Side-chain swaps in a nanobody designed against a Peptococcus DUF503 protein

The nanobody covers a surface of helices and loops on a DUF503 domain-containing protein from Peptococcus. Exposed methionines and prolines lie there among acidic side chains and backbone groups available for hydrogen bonding. The binder meets them with framework residues as well as its three variable loops, CDR1, CDR2 and CDR3.

Target sequence: MTLFYLELQGTLPMAESLKEKRMPLESLKASLKRHYNVSVLEVGDRDKWQVALIGIAGLAGSDAQADRSMDDIINHADLNWPGDIRVQDRIFLL

Starting nanobody: QVQLQESGGGLVAAGGSLRLSCAASGNISSAKTVGWYRQAPGKERELVASITRGDITFYADSVKGRFTISRDNAKNTVYLAMASLKPEDTAVYYCAAVYRKPGASPYGNDGVETYWGQGTQVTVSS

Residues are numbered sequentially along each chain, without an antibody numbering scheme. All structures are modeled, and every effect on binding is a computed estimate that no experiment has tested. Each step applies swaps to the running best, and they carry forward only if the result ranks higher.

The first step, Y59D in CDR2 with D110F in CDR3, ranks higher than the start and becomes the running best. Binder position 59 only grazes target Met23 with either side chain. Binder Asp110 lay at the edge of target Asp84, whereas Phe110 rests against target Arg86, plausibly trading an unfavorable pairing of acids for a ring beside a positive charge. Binder Pro106 also gains contact with target Ile74 and Ile85 and a backbone hydrogen bond with target Val87.

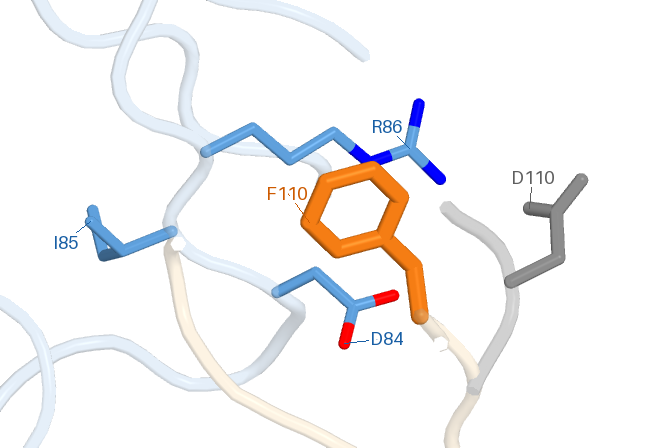
D110F beside target Asp84, Ile85 and Arg86, with the old binder laid onto the new pose, the old side chain gray, the new one orange and target residues blue. Throughout, dashed lines are the polar contacts of just the one model drawn; the text counts only contacts that most of the models share.

With Y107F and F110Y, both in CDR3, the design ranks lower. Binder Tyr107 touched target Val87 and hydrogen-bonded to target Arg90. Phenylalanine lies against target Ile74 and Val87 but lacks the hydroxyl for that bond. Because binder Tyr110 still meets target Arg86, the lost bond is the likelier cause, although the swaps are not separated.

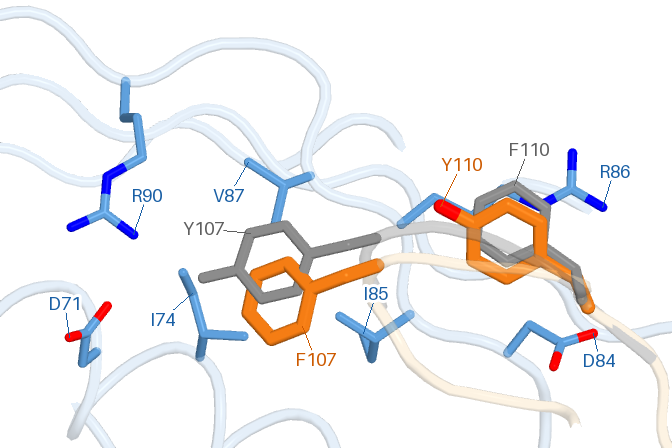
Y107F and F110Y, with target Ile74, Arg86, Val87 and Arg90.

Next, D59Y with F110W ranks higher and gives a new running best. The larger ring of binder Trp110 stays against target Arg86. Salt bridges appear from binder Asp61 to target Lys19 and from binder Arg100 to target Asp84, while binder Tyr107 moves its hydrogen bond from target Arg90 to Asp71. With binder Tyr59 restored, D110W is the only difference from the start, so it accounts for the predicted gain over that design.

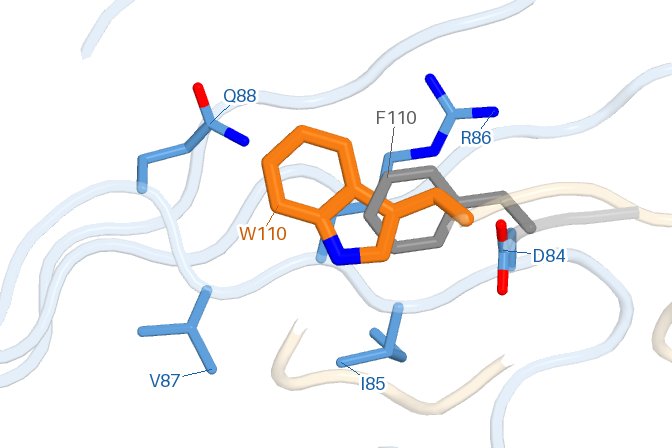
F110W beside the target segment from Asp84 to Gln88.

Combining S105K and P106I in CDR3 yields a design that ranks far lower. Binder Ser105 only brushed target Ile85, and lysine finds no lasting partner. Binder Ile106 keeps the proline's backbone bond and its contacts with target Ile74 and Asp78, but leans on target Val87 instead of Ile85. These modest changes hardly explain the drop, which may reflect the loss of proline's restraint on the loop.

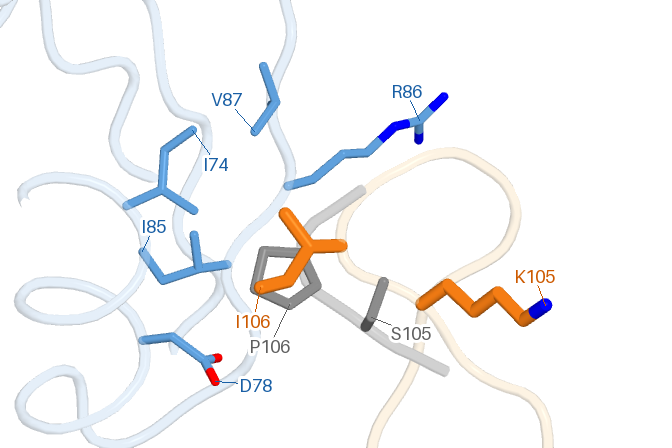
P106I and S105K, with target Ile74, Asp78, Ile85 and Val87.

K32N in CDR1, together with S105Y, also ranks far lower. Binder Lys32 formed a salt bridge with target Asp78 and hydrogen-bonded to the backbone of target Asp78 and Gly83. The shorter, neutral asparagine retains only the bond to Gly83. Binder Tyr105 reaches target Ile74 and Asp78, but binder Pro106 loses its contacts with target Asp78 and Ile85. Both the missing charge and the disturbed proline may contribute.

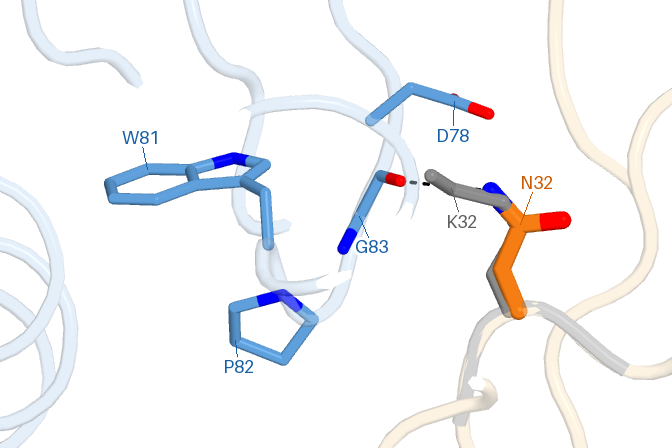
K32N near target Asp78, Trp81, Pro82 and Gly83.

A step pairing F58E in CDR2 with P106V ranks far lower. Binder Phe58 covered target Met23, Pro24 and Ser27. Glutamate hydrogen-bonds to the serine but leaves the proline and brings a charge to a largely nonpolar patch. Binder Val106 preserves the contacts of Pro106, so any cost at that position probably lies in loop shape or flexibility.

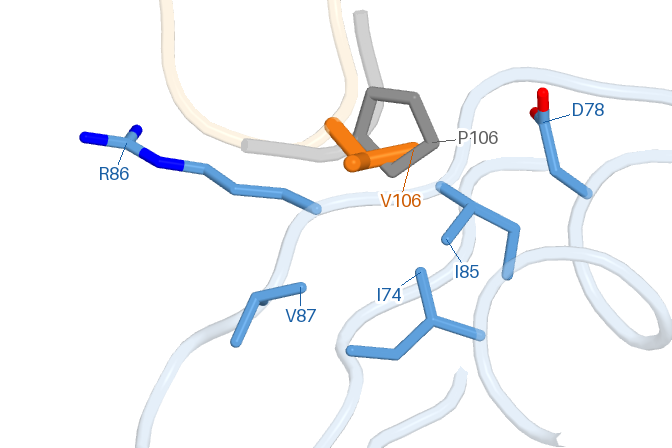
P106V with target Ile74, Asp78, Ile85 and Val87.

When CDR3 takes W110L and T114G, the design ranks far lower. Binder Leu110 touches target Asp84 and Arg86 but offers the arginine no aromatic face. Removing the side chain of binder Thr114 nearly ends its contact with target Met14, and binder Tyr37 loses that methionine too. Either the missing ring or the less enclosed methionine could explain the result.

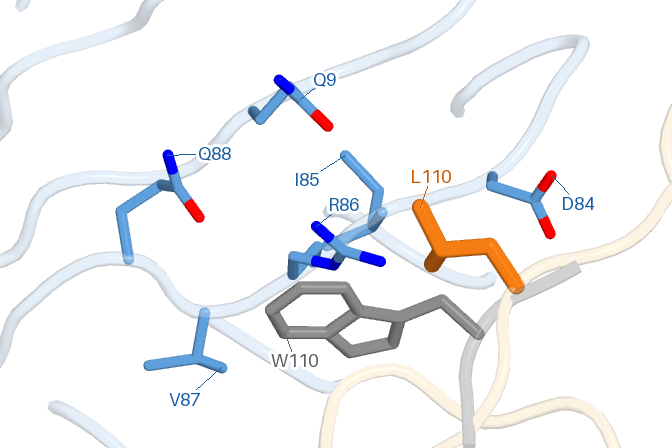
W110L with target Gln9, Asp84 and Arg86.

The variant carrying K32H and F58S ranks lower. Binder His32 keeps the hydrogen bonds to the backbone of target Asp78 and Gly83, but this mostly neutral side chain forms no salt bridge. Binder Ser58 hydrogen-bonds to target Ser27 while giving up target Pro24. As in the earlier swaps at these positions, hydrogen bonds seem not to make up for lost charge pairing and nonpolar coverage.

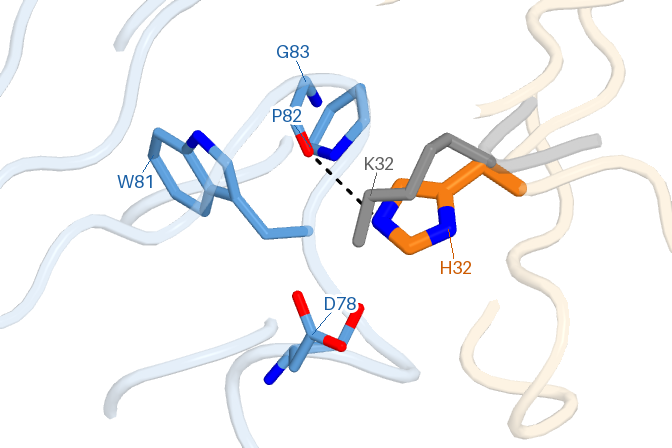
K32H near target Asp78, Trp81, Pro82 and Gly83.

A96P and S105E in CDR3 together rank far lower. Binder Pro96 meets target Met14 more fully than alanine did, while binder Glu105 has no stable contact. Binder Pro106 comes away from target Ile74, Asp78 and Ile85. The glutamate may be repelled by target Asp78, or the new proline may distort the base of the loop.

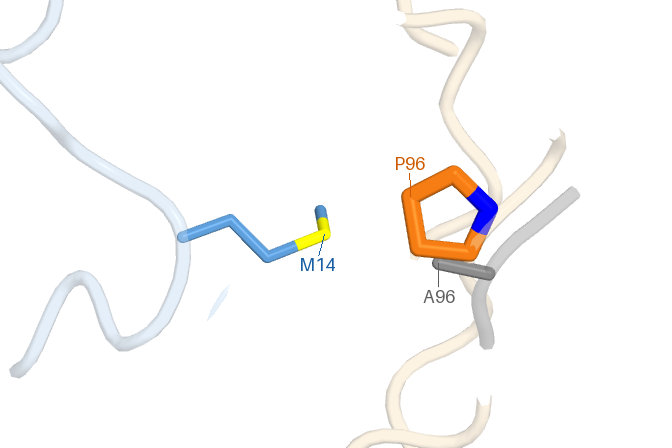
A96P beside target Met14.

With S105G and P106N, the nanobody ranks far lower. Neither new residue holds on to the target, so the nonpolar contacts of binder Pro106 and its backbone bond with target Val87 disappear. Binder Tyr107 also leaves that valine. A more flexible loop probably fails to stay aligned with the target strand.

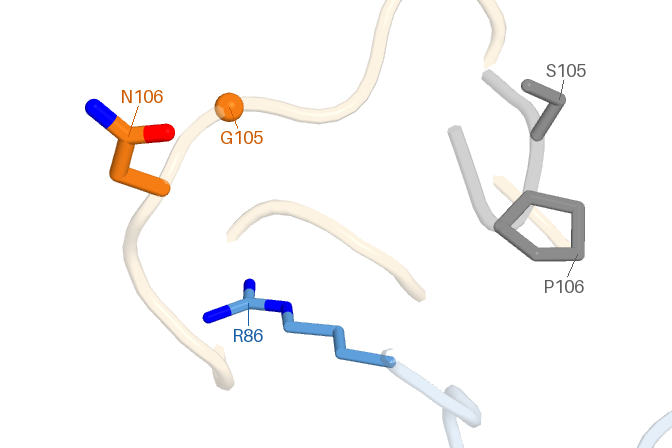
P106N and S105G near target Arg86, with the old binder laid onto the new pose.

T33A in CDR1, with R53E and F58M in CDR2, ranks higher, and all three swaps enter the running best. Binder Ala33 still touches target Pro82, and binder Glu53 keeps contact with target Leu79 while regaining a backbone hydrogen bond to it. Binder Met58 spans target Met23, Pro24 and Ser27 as phenylalanine did, which suggests that this patch needs nonpolar bulk but not a ring. In the binder framework, Arg45 regains a salt bridge with target Glu20, although Asp61 loses its bridge to target Lys19. Binder Tyr107 again bonds to target Arg90. No single swap can be credited.

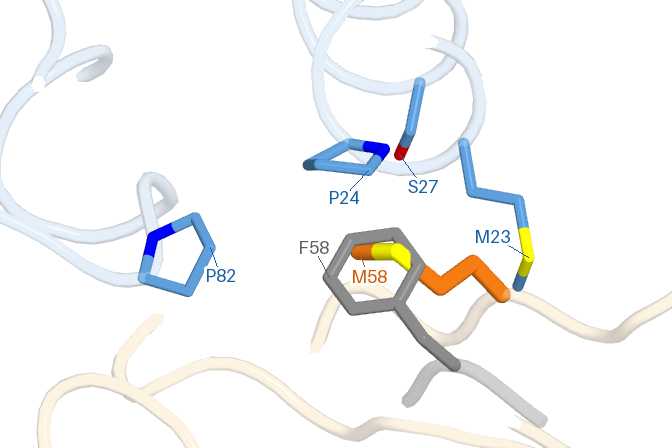
F58M with target Met23, Pro24, Ser27 and Pro82.

Introducing T52R in CDR2 along with Y107M gives a design that ranks far lower. Binder Thr52 had hydrogen-bonded to target Asn80, and binder Tyr107 to target Arg90. The variant cannot be placed reliably on the target, so its contacts are unknown, and the loss of those bonds is only a possible cause.

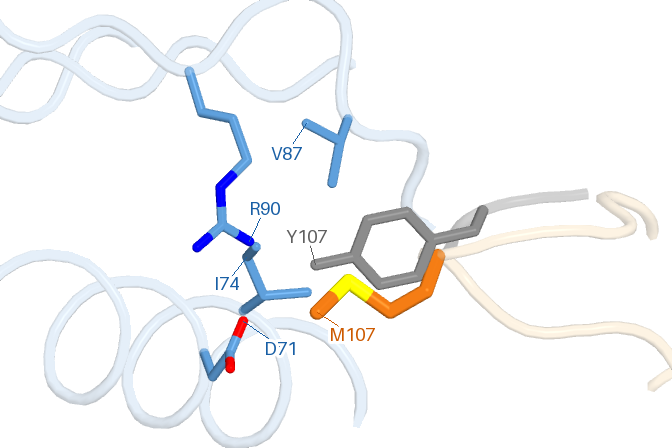
Y107M with target Asp71, Ile74, Val87 and Arg90.

I56F in CDR2 plus R100T in CDR3 likewise ranks far lower. Binder Phe56 extends the isoleucine's contact with target Asn80 to target Ser27 and Ser31. Binder Thr100, however, merely skims target Asp84, forfeiting the arginine's salt bridge with target Asp78 and its hydrogen bond to that residue's backbone. This loss appears to outweigh any benefit from the larger ring.

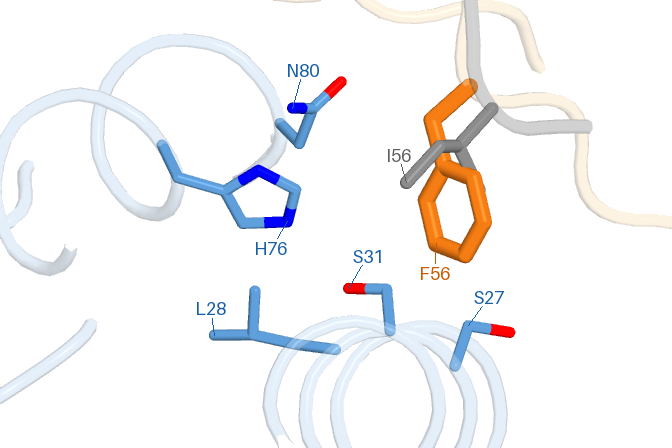
I56F among target Ser27, Leu28, Ser31, His76 and Asn80.

After the CDR2 swaps T52Y and E53W, the design ranks lower. Binder Tyr52 lies against target Pro24 and Pro82 instead of bonding to target Asn80. Binder Trp53 touches target Leu79 and Asn80 but lacks the backbone bond to the leucine. The whole nanobody shifts, and its Lys32 and Arg45 lose hydrogen bonds to the backbone of target Gly83 and Met14, respectively. The two large rings may not fit the earlier arrangement.

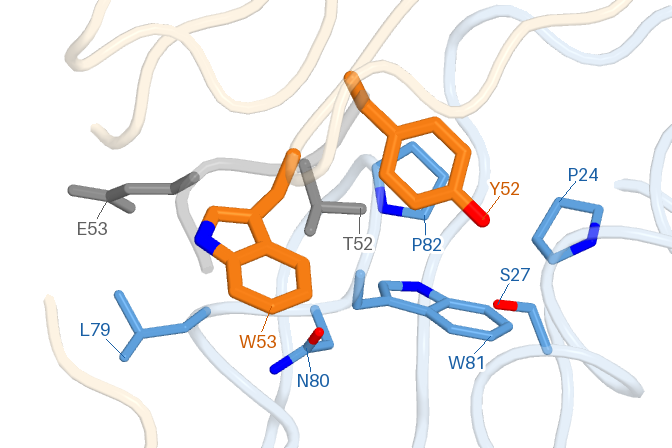
T52Y and E53W, with target Pro24, Leu79, Asn80 and Pro82.

The combination of A33V and Y107R ranks far lower. Binder Val33 touches target Pro82 just as alanine did. Binder Arg107 gives up the tyrosine's contact with target Val87 and sets a positive charge near target Arg90, formerly a hydrogen-bond partner. Repulsion between the arginines is a plausible contributor.

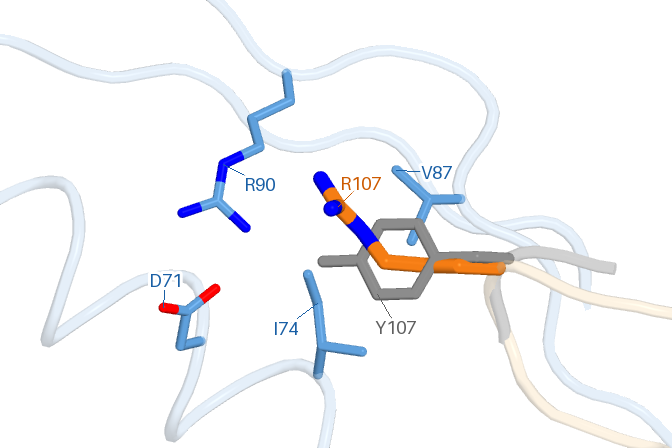
Y107R with target Asp71, Ile74, Val87 and Arg90.

A design with G54T in CDR2 and S105I ranks lower. Binder Thr54 touches target Leu79 and Asn80 and hydrogen-bonds to the latter, but binder positions 53 and 54 both lose their backbone bonds to the leucine. Binder Ile105 makes no persistent contact. Glycine may allow a close backbone approach that a branched side chain prevents.

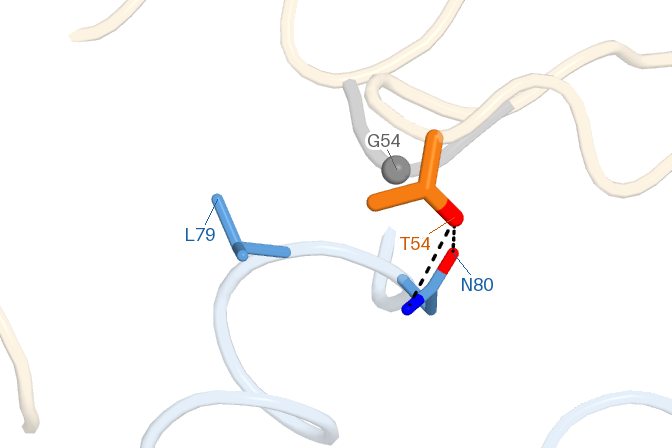
G54T beside target Leu79 and Asn80.

The best design overall comes from the eleventh step and differs from the start by T33A, R53E, F58M and D110W. It ranks far higher than the starting nanobody, and its interface is predicted with confidence.

Final nanobody: QVQLQESGGGLVAAGGSLRLSCAASGNISSAKAVGWYRQAPGKERELVASITEGDITMYADSVKGRFTISRDNAKNTVYLAMASLKPEDTAVYYCAAVYRKPGASPYGNWGVETYWGQGTQVTVSS

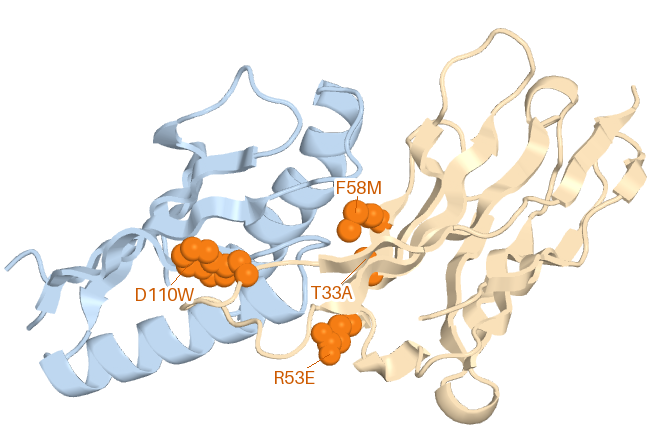
The whole final complex, with the target pale blue, the binder pale orange and the side chains that differ from the start as orange spheres.

For this target, the predictions favor a CDR3 that lies along the strand around target Val87. Binder Pro106 supplies nonpolar contact and backbone pairing, binder Tyr107 offers a hydroxyl to target Arg90, and an aromatic residue at binder position 110, tryptophan in the best design, covers target Arg86. They also favor positive charges at binder positions 32 and 100 beside target Asp78, and methionine or phenylalanine at binder position 58 over target Met23 and Pro24. Compact binder Thr52 and Gly54 suit target Asn80 and Leu79, while binder Tyr37, Thr114 and Trp116 enclose target Met14 and binder Arg45 pairs with target Glu16 and Glu20.

Because the swaps come in groups, most single-position preferences remain inferences. Within that limit, the predictions disfavor replacing binder Pro106 or its neighbor Ser105, even though the serine makes little contact itself. They also weigh against removing positive charge near target Asp78, adding it near target Arg90, making binder position 58 polar, crowding the CDR2 turn and uncovering target Met14.